The target is a Crp/Fnr family transcriptional regulator from Amycolatopsis, possibly just one domain of it: MNHGPTWRDPVPESEPGAFWATLSLDDRRAMSAAGTPRSVPRAAEICRQGRPSSTVHLLCTGSAEVFRQDADGIRTILARRRPGQLIGEMSAVDGSPASATVRTLSASVFLVLPAARFVELCHARPGITWTVLRTAVARLRDSDDQRQQYRLDVRKRTILCLLSIAEDARSEDTHSRVPVTLTQQQLADMVPASLPSVTRILEDLRDVGALHTGRGRMVIETDRLRSLVRPGS

The starting design is an 80-residue minibinder: MEKELDELLALPGMSPKVVFELLKLLMDFIKEQKNGFNKKAEKRVAKFLKASIKERRKNPGMSDKEIIKLFRKFYKKYLQ

Computed backbone of the complex, before any changes:
Amino acid sequence: MNHGPTWRDPVPESEPGAFWATLSLDDRRAMSAAGTPRSVPRAAEICRQGRPSSTVHLLCTGSAEVFRQDADGIRTILARRRPGQLIGEMSAVDGSPASATVRTLSASVFLVLPAARFVELCHARPGITWTVLRTAVARLRDSDDQRQQYRLDVRKRTILCLLSIAEDARSEDTHSRVPVTLTQQQLADMVPASLPSVTRILEDLRDVGALHTGRGRMVIETDRLRSLVRPGS
Amino acid sequence: MEKELDELLALPGMSPKVVFELLKLLMDFIKEQKNGFNKKAEKRVAKFLKASIKERRKNPGMSDKEIIKLFRKFYKKYLQ
Repeated sequence: MNHGPTWRDPVPESEPGAFWATLSLDDRRAMSAAGTPRSVPRAAEICRQGRPSSTVHLLCTGSAEVFRQDADGIRTILARRRPGQLIGEMSAVDGSPASATVRTLSASVFLVLPAARFVELCHARPGITWTVLRTAVARLRDSDDQRQQYRLDVRKRTILCLLSIAEDARSEDTHSRVPVTLTQQQLADMVPASLPSVTRILEDLRDVGALHTGRGRMVIETDRLRSLVRPGS
Repeated sequence: MEKELDELLALPGMSPKVVFELLKLLMDFIKEQKNGFNKKAEKRVAKFLKASIKERRKNPGMSDKEIIKLFRKFYKKYLQ
């Protein structure tokens, strides 16, 4: 990367208030010099809950989803990662296992730093450390709002995807109940969304009688699904 | 809390080593919050920060080791 007057910011469309956008120019240049750009395909894991992270990823383009599974096996969708946000920084700072899994939702480009290199930068440049701290605090304050907003958006898209699948599979003999051969992973790819997001949404839809599921098979209650996405008040 | 965090970070003696230790302590607290970062947790962090600011202003010549020890003491008092 070029650090002179012609330096190109690897995250030109950073989210306002994200880690990258709140760094000074000099600190952004230092991080750019320390990291390596990497293209990552859709559906790739950047880090996994319970595993230590050997790298820190700065999302430059694309998107990723954050989720975790608790001790009871219940998956919780926490957030989406957008350009300018870090992944793996908490594990890098204290050596602890990752608290959540992060998986790309689209083809993405990351600036990738070895964890030790990132820690060296924090020790050498207090502005980087301060920005990590500030953005981590801000992220946690917004986590309940962000989680609710993300889940509602993914839920609507999943329902619309199921309705489209049901219409394609509809026949004269399948009135409002449409059986389809569809795995949860296939649905996740089609929405698109992560498997944990889709799994949670399908549980909720089963609870309200909008579908029934088994291994690789679903029966879609089309009238019930339509009522869930009808324009609200 | 952000006001207190900014105020603490602006004090003399907040070397990169000291700031990094503060980051580690606050991340440990944040990871332990079962129900996310609620108002009770925020008040406890604010108390930790305010106490740290007050003590640092009383003792502006503290070494890195002394500041880190202070942060660990107040972590135990307010955040554990």

The site is mostly helical. Target residues M90, V93, W130, L133, V137 and L140 form a hydrophobic surface bordered by the charged D94, R134 and R141, and the binder lays its first two helices across it. Nothing here has been measured: every structure and every effect is a prediction. Each step changes the template, meaning the best binder so far.

What happens with M27F and K31R, both in the second helix? The modelled interaction gets stronger, and the pair enters the template. F27 keeps methionine's contacts with target M90 and V93 and also reaches E89, V132 and A136. R31 preserves the salt bridge to target D94, while packing against S96 where lysine made a hydrogen bond. Either change could be responsible.

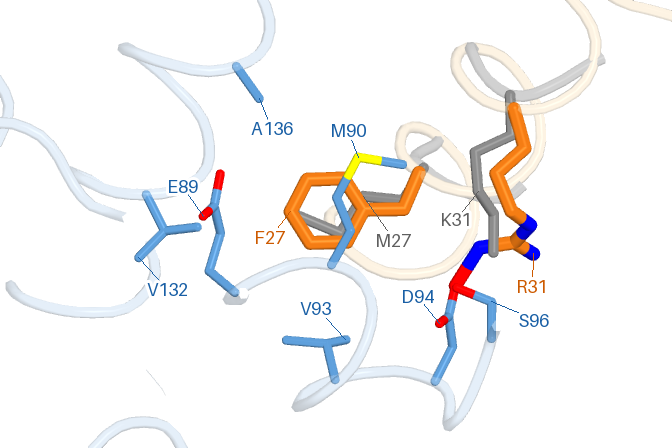
M27F and K31R near target M90, V93, D94 and S96, with old side chains gray, new ones orange and target residues blue. These views use one predicted model apiece and draw its polar contacts as dashes; the text counts only contacts that most of the models share.

How does E42K, a charge reversal in the third helix, fare? Computed binding holds level, so E42 stays. Both side chains pack against target R141, and lysine adds a hydrogen bond to its backbone. An acid seems optional here, even beside an arginine.

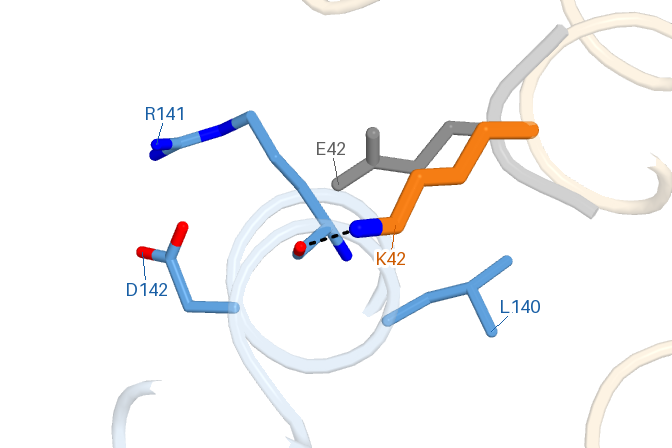
E42K beside target L140, R141 and D142.

What about G36A and F37W, in the loop after the second helix? They make no real difference to computed binding and are set aside. Position 36 loses its faint touch on target S143 and D144. Position 37 gives up packing and a backbone hydrogen bond at target D144, and instead lies against L140 and R141, bonding to the L140 backbone. It looks like an even trade.

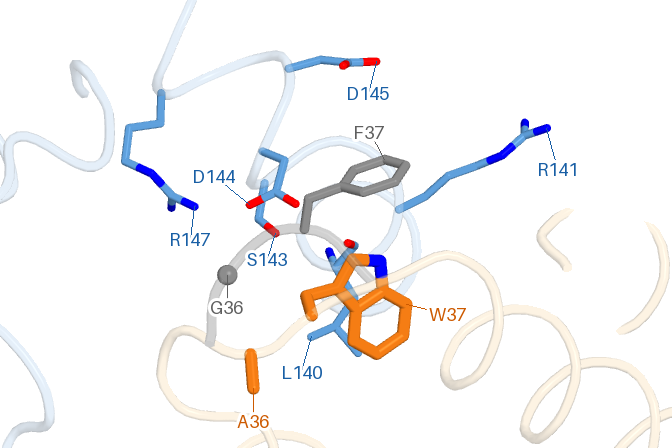
G36A and F37W near target L140, R141, S143 and D144.

What do two tyrosines, R31Y and N35Y, do? The modelled interaction becomes far weaker, and the binder shifts on the target. Y31 cannot keep the salt bridge to target D94 and ends up against L78, while the previously free position 35 makes a backbone hydrogen bond to target Q148. Losing the charge pair may be what unsettles the binder, though neither change is tested alone.

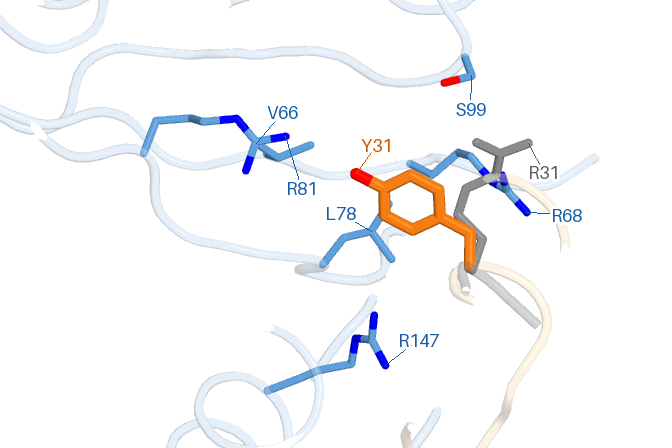
R31Y with target R68, L78 and S99, the old binder laid onto the new pose.

Where do F27I and the loop change K34E lead? Computed binding goes up, and both are kept. I27 touches only target M90 and V93, fewer residues than the ring did, and E34 just grazes target S99 where lysine had no steady partner. The contacts do not explain the gain, but a large aromatic is evidently not required at 27.

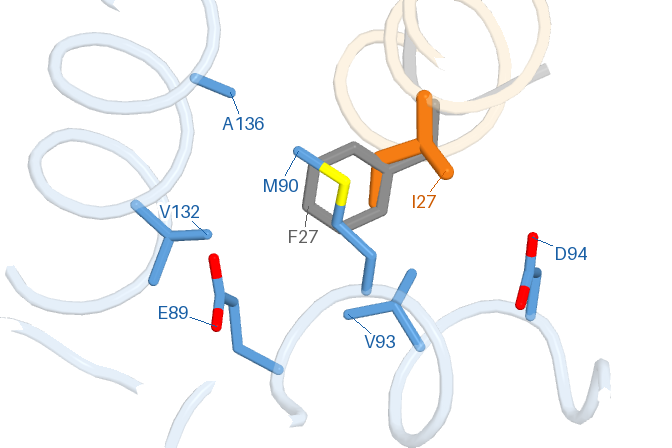
F27I among target E89, M90, V93, V132 and A136.

How about E2D in the first helix with F20Y in the second? The modelled interaction is about as strong as before, and the template stands. The shorter acid still forms the salt bridge to target R141. Y20 loses target V119 but keeps V93, C122, H123 and T129, so the ring does much the same job with a hydroxyl attached.

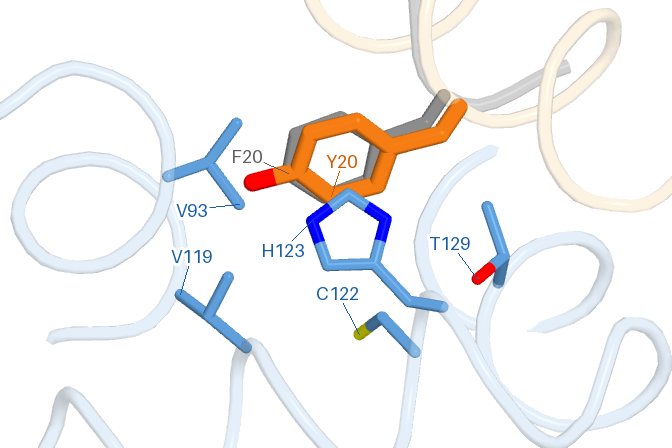
F20Y against target V93, V119, C122, H123 and T129.

And E2Q with L23F, in the same two helices? Computed binding goes down sharply. Neutral Q2 loses the salt bridge to target R141 and rests on R134. F23 meets the same target residues as leucine, V93, T129, V132 and L133, yet binder L5 and L9 lose part of their packing. The missing charge, a ring that props the helices away, or both could be to blame.

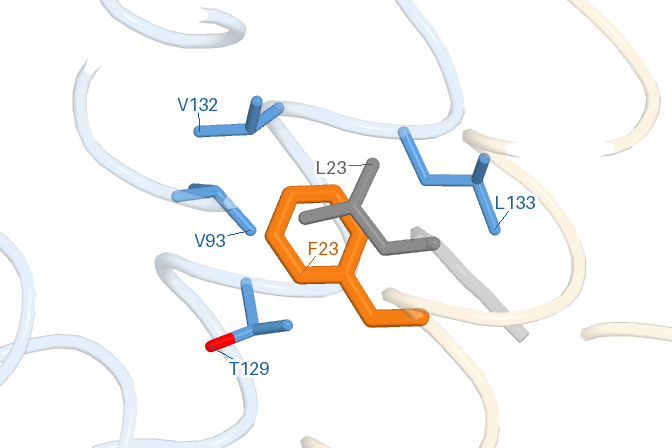
L23F with target V93, T129, V132 and L133.

What if E2D is paired with L26W, in the second helix? Computed binding scarcely moves, and neither is adopted. D2 again holds target R141, while W26 extends leucine's contact with target L133 to V137. There appears to be room for a large side chain at 26.

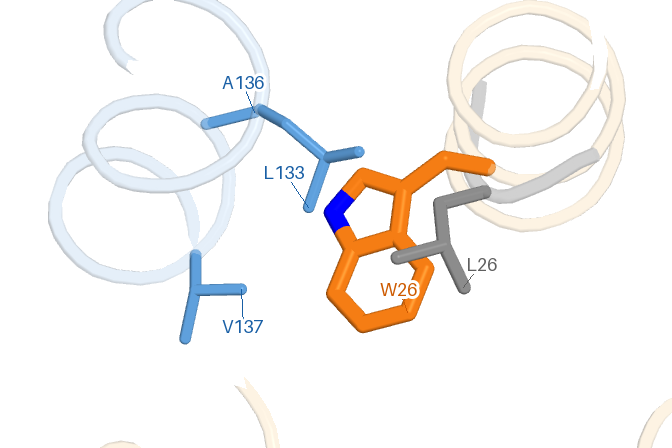
L26W beside target L133, A136 and V137.

What comes of replacing four leucines through L5E, L9Y, L22Y and L26K? The modelled interaction gets much weaker, and the binder has no reliably predicted placement. All four leucines lay against target L133, with L5 also covering R134 and V137, and L9 covering W130. Bringing charges and hydroxyls onto this greasy patch probably makes it costly to bury, though the individual effects cannot be separated.

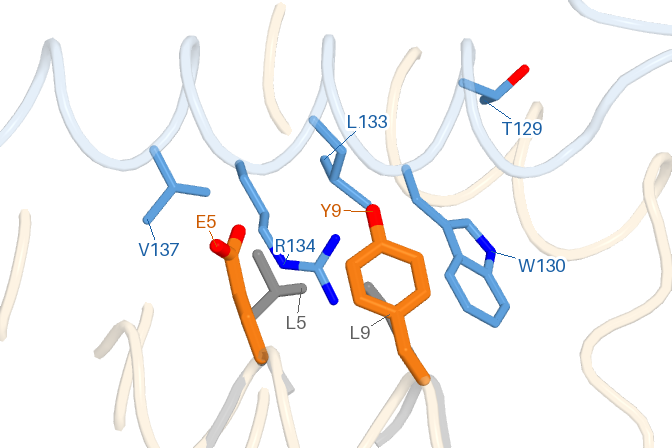
L5E and L9Y near target W130, L133, R134 and V137, the variant laid onto the earlier design's pose.

How does the binder take L5V with E34R? Computed binding goes down. Valine keeps target V137 but no longer reaches L133 or R134, and R34 loses glutamate's light touch on target S99. Thinner packing at 5 is a plausible cause, although the charge reversal may contribute.

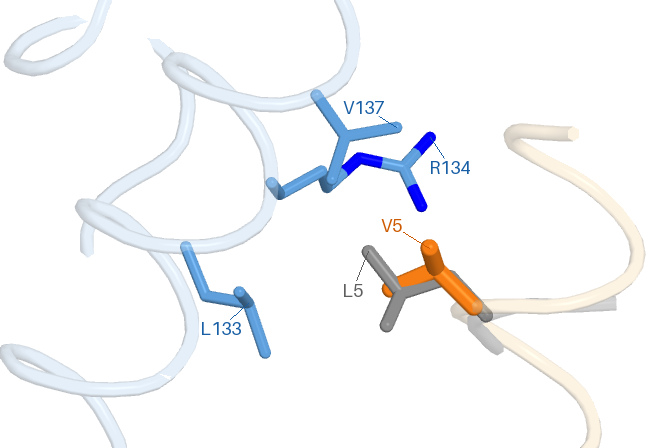
L5V facing target L133, R134 and V137.

What about L5I with R31Q? The result is a weaker modelled interaction. Isoleucine, like valine, touches only target V137, suggesting that branching next to the backbone suits this spot less than leucine's shape does. Q31 keeps a hydrogen bond to target S96 but loses the D94 salt bridge, and binder E2 also loses its bridge to target R141.

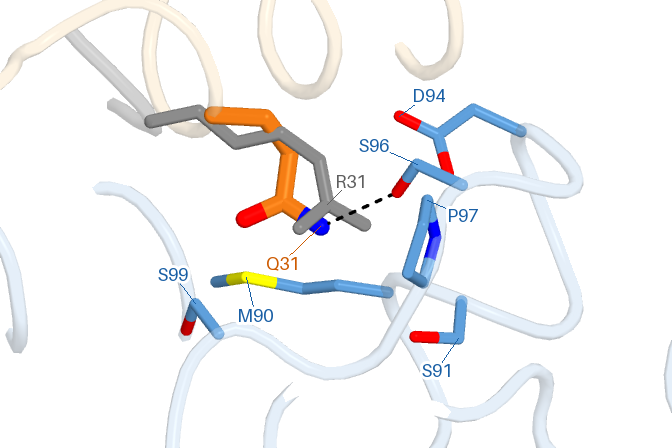
R31Q near target D94 and S96.

What follows from E2W and L23I? Computed binding falls a long way, and the prediction cannot place the binder with confidence. Tryptophan removes the acid that paired with target R141, while isoleucine reshapes the side chain lying on target V93, T129, V132 and L133. As with E2Q and L23F, either position could account for the loss.

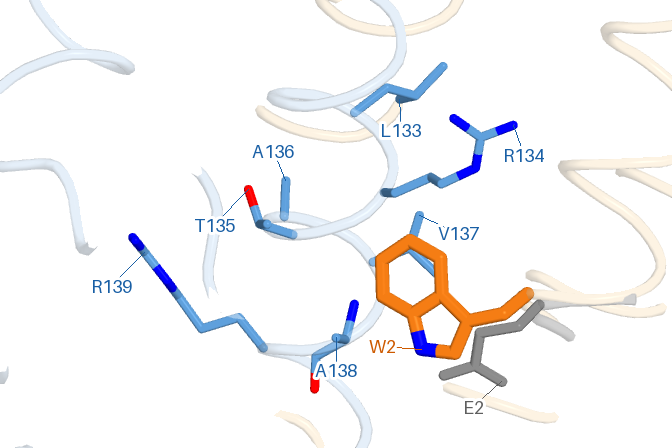
E2W near target R134, V137 and A138, the variant laid onto the earlier design's pose.

What is the effect of P16N at the start of the second helix, N35L and F37K in the loop, and S52A in the third helix? The modelled interaction gets stronger, and all four join the template. N16 keeps proline's packing on target P126 and adds hydrogen bonds to T129 and the backbone of C122 and H123, which proline's side chain cannot make. L35 settles against target R68, which asparagine only brushed. K37, in place of a ring that by now had no steady partner, grazes target D144, and position 52 stays off the interface. The new hydrogen bonds are an attractive explanation, but the credit is shared.

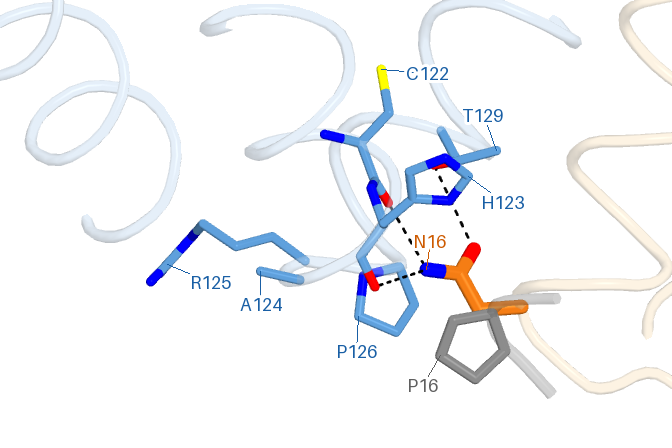
P16N with target C122, H123, P126 and T129.

Does K39Y, in the third helix, matter? Computed binding is essentially unchanged, so lysine remains. Neither side chain has a lasting contact with the target, which probably explains the indifference.

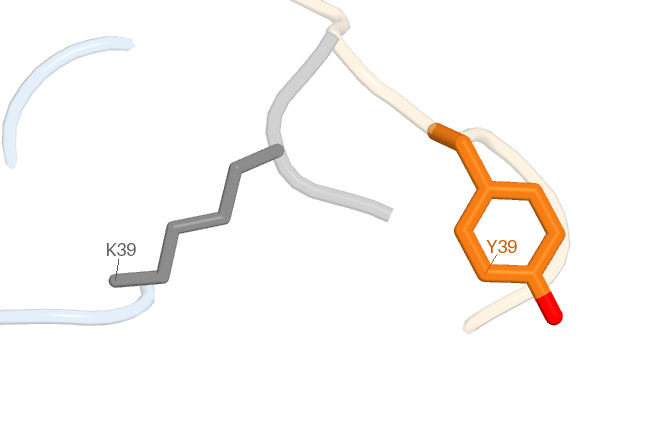
K39Y, with the old binder laid onto the new pose and no target residue close enough to draw.

How do V19N and L22N play out in the second helix? Down goes computed binding. V19 packed against target T129 and W130, and L22 against L133, whereas the asparagines only skim T129 and L133. Unlike N16, they find no hydrogen bonds on the target, so they seem to give up hydrophobic contact for nothing.

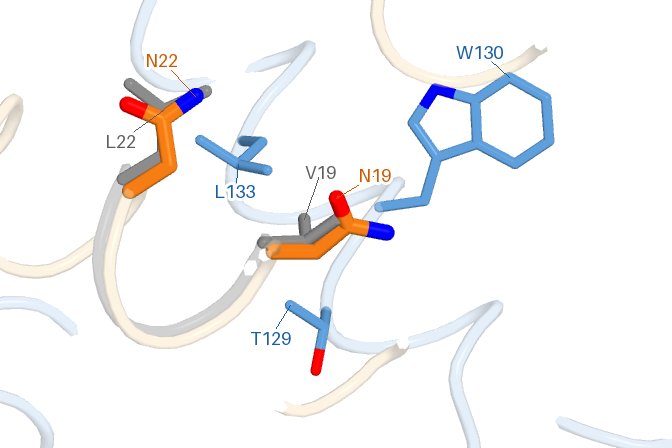
V19N and L22N over target T129, W130 and L133.

What does L23A do on its own? The modelled interaction is far weaker. Leucine spanned target V93, V132 and L133, but alanine reaches only L133, presumably leaving a hollow in the middle of the interface. This single change shows that position 23 matters in its own right.

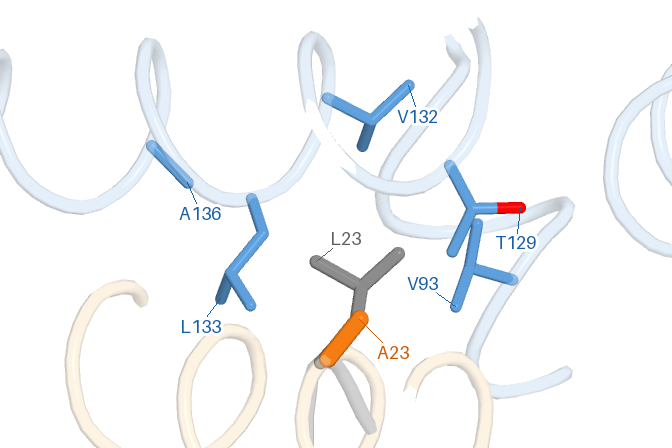
L23A facing target V93, V132 and L133.

And L26M on its own? Computed binding goes up, and methionine enters the template. In this background leucine only brushed target L133 and V137, while methionine packs against both, even as binder R31 loses hydrogen bonds to target S91 and S96. Tryptophan reached the same pair without a gain, in an earlier template and alongside E2D, so methionine's flexibility may matter as well as its reach.

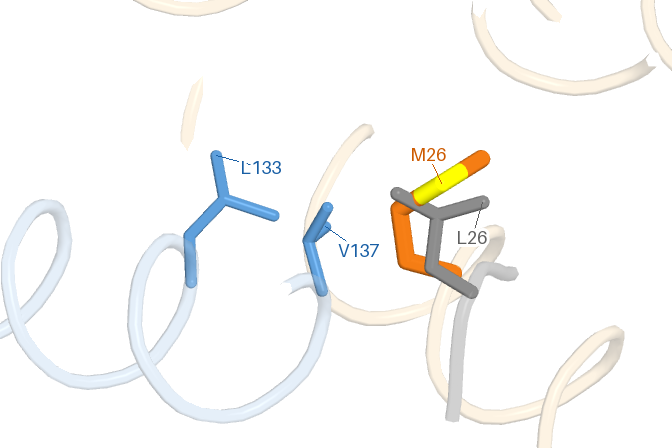
L26M against target L133 and V137.

That makes the best design overall, with far stronger computed binding than the start and a confidently predicted interface. It carries P16N, L26M, M27I, K31R, K34E, N35L, F37K and S52A: MEKELDELLALPGMSNKVVFELLKLMIDFIREQELGKNKKAEKRVAKFLKAAIKERRKNPGMSDKEIIKLFRKFYKKYLQ

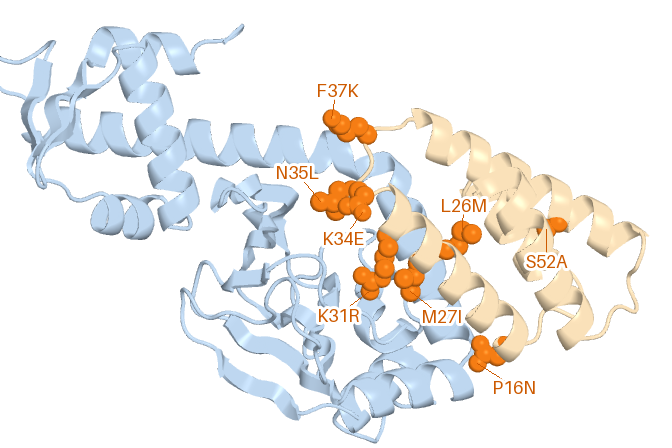
The final complex, with the target pale blue, the binder pale orange and side chains that differ from the start as orange spheres.

So what does this target want? The predictions favor a well-fitted hydrophobic face over target V93, L133 and V137. Binder L23 is the clearest anchor, supported by leucines at 5, 9 and 22, valine at 19 and a flexible methionine at 26. An aromatic at 20 and isoleucines at 27 and 30 extend the cover toward target H123, M90 and L140.

Around that face, the favored designs have an acid at 2 for target R141, a positive charge at 31 for target D94, and asparagine at 16 for target T129 and the nearby backbone. These preferences all come from combined changes. Binder D6 also pairs with target R134 but is never varied, while positions 39 and 42 tolerate the substitutions tried.

The predictions argue against shrinking L23 and, less directly, against reshaping it, putting valine or isoleucine at 5, bringing polar groups onto the patch around target L133, or removing the charges at 2 and 31.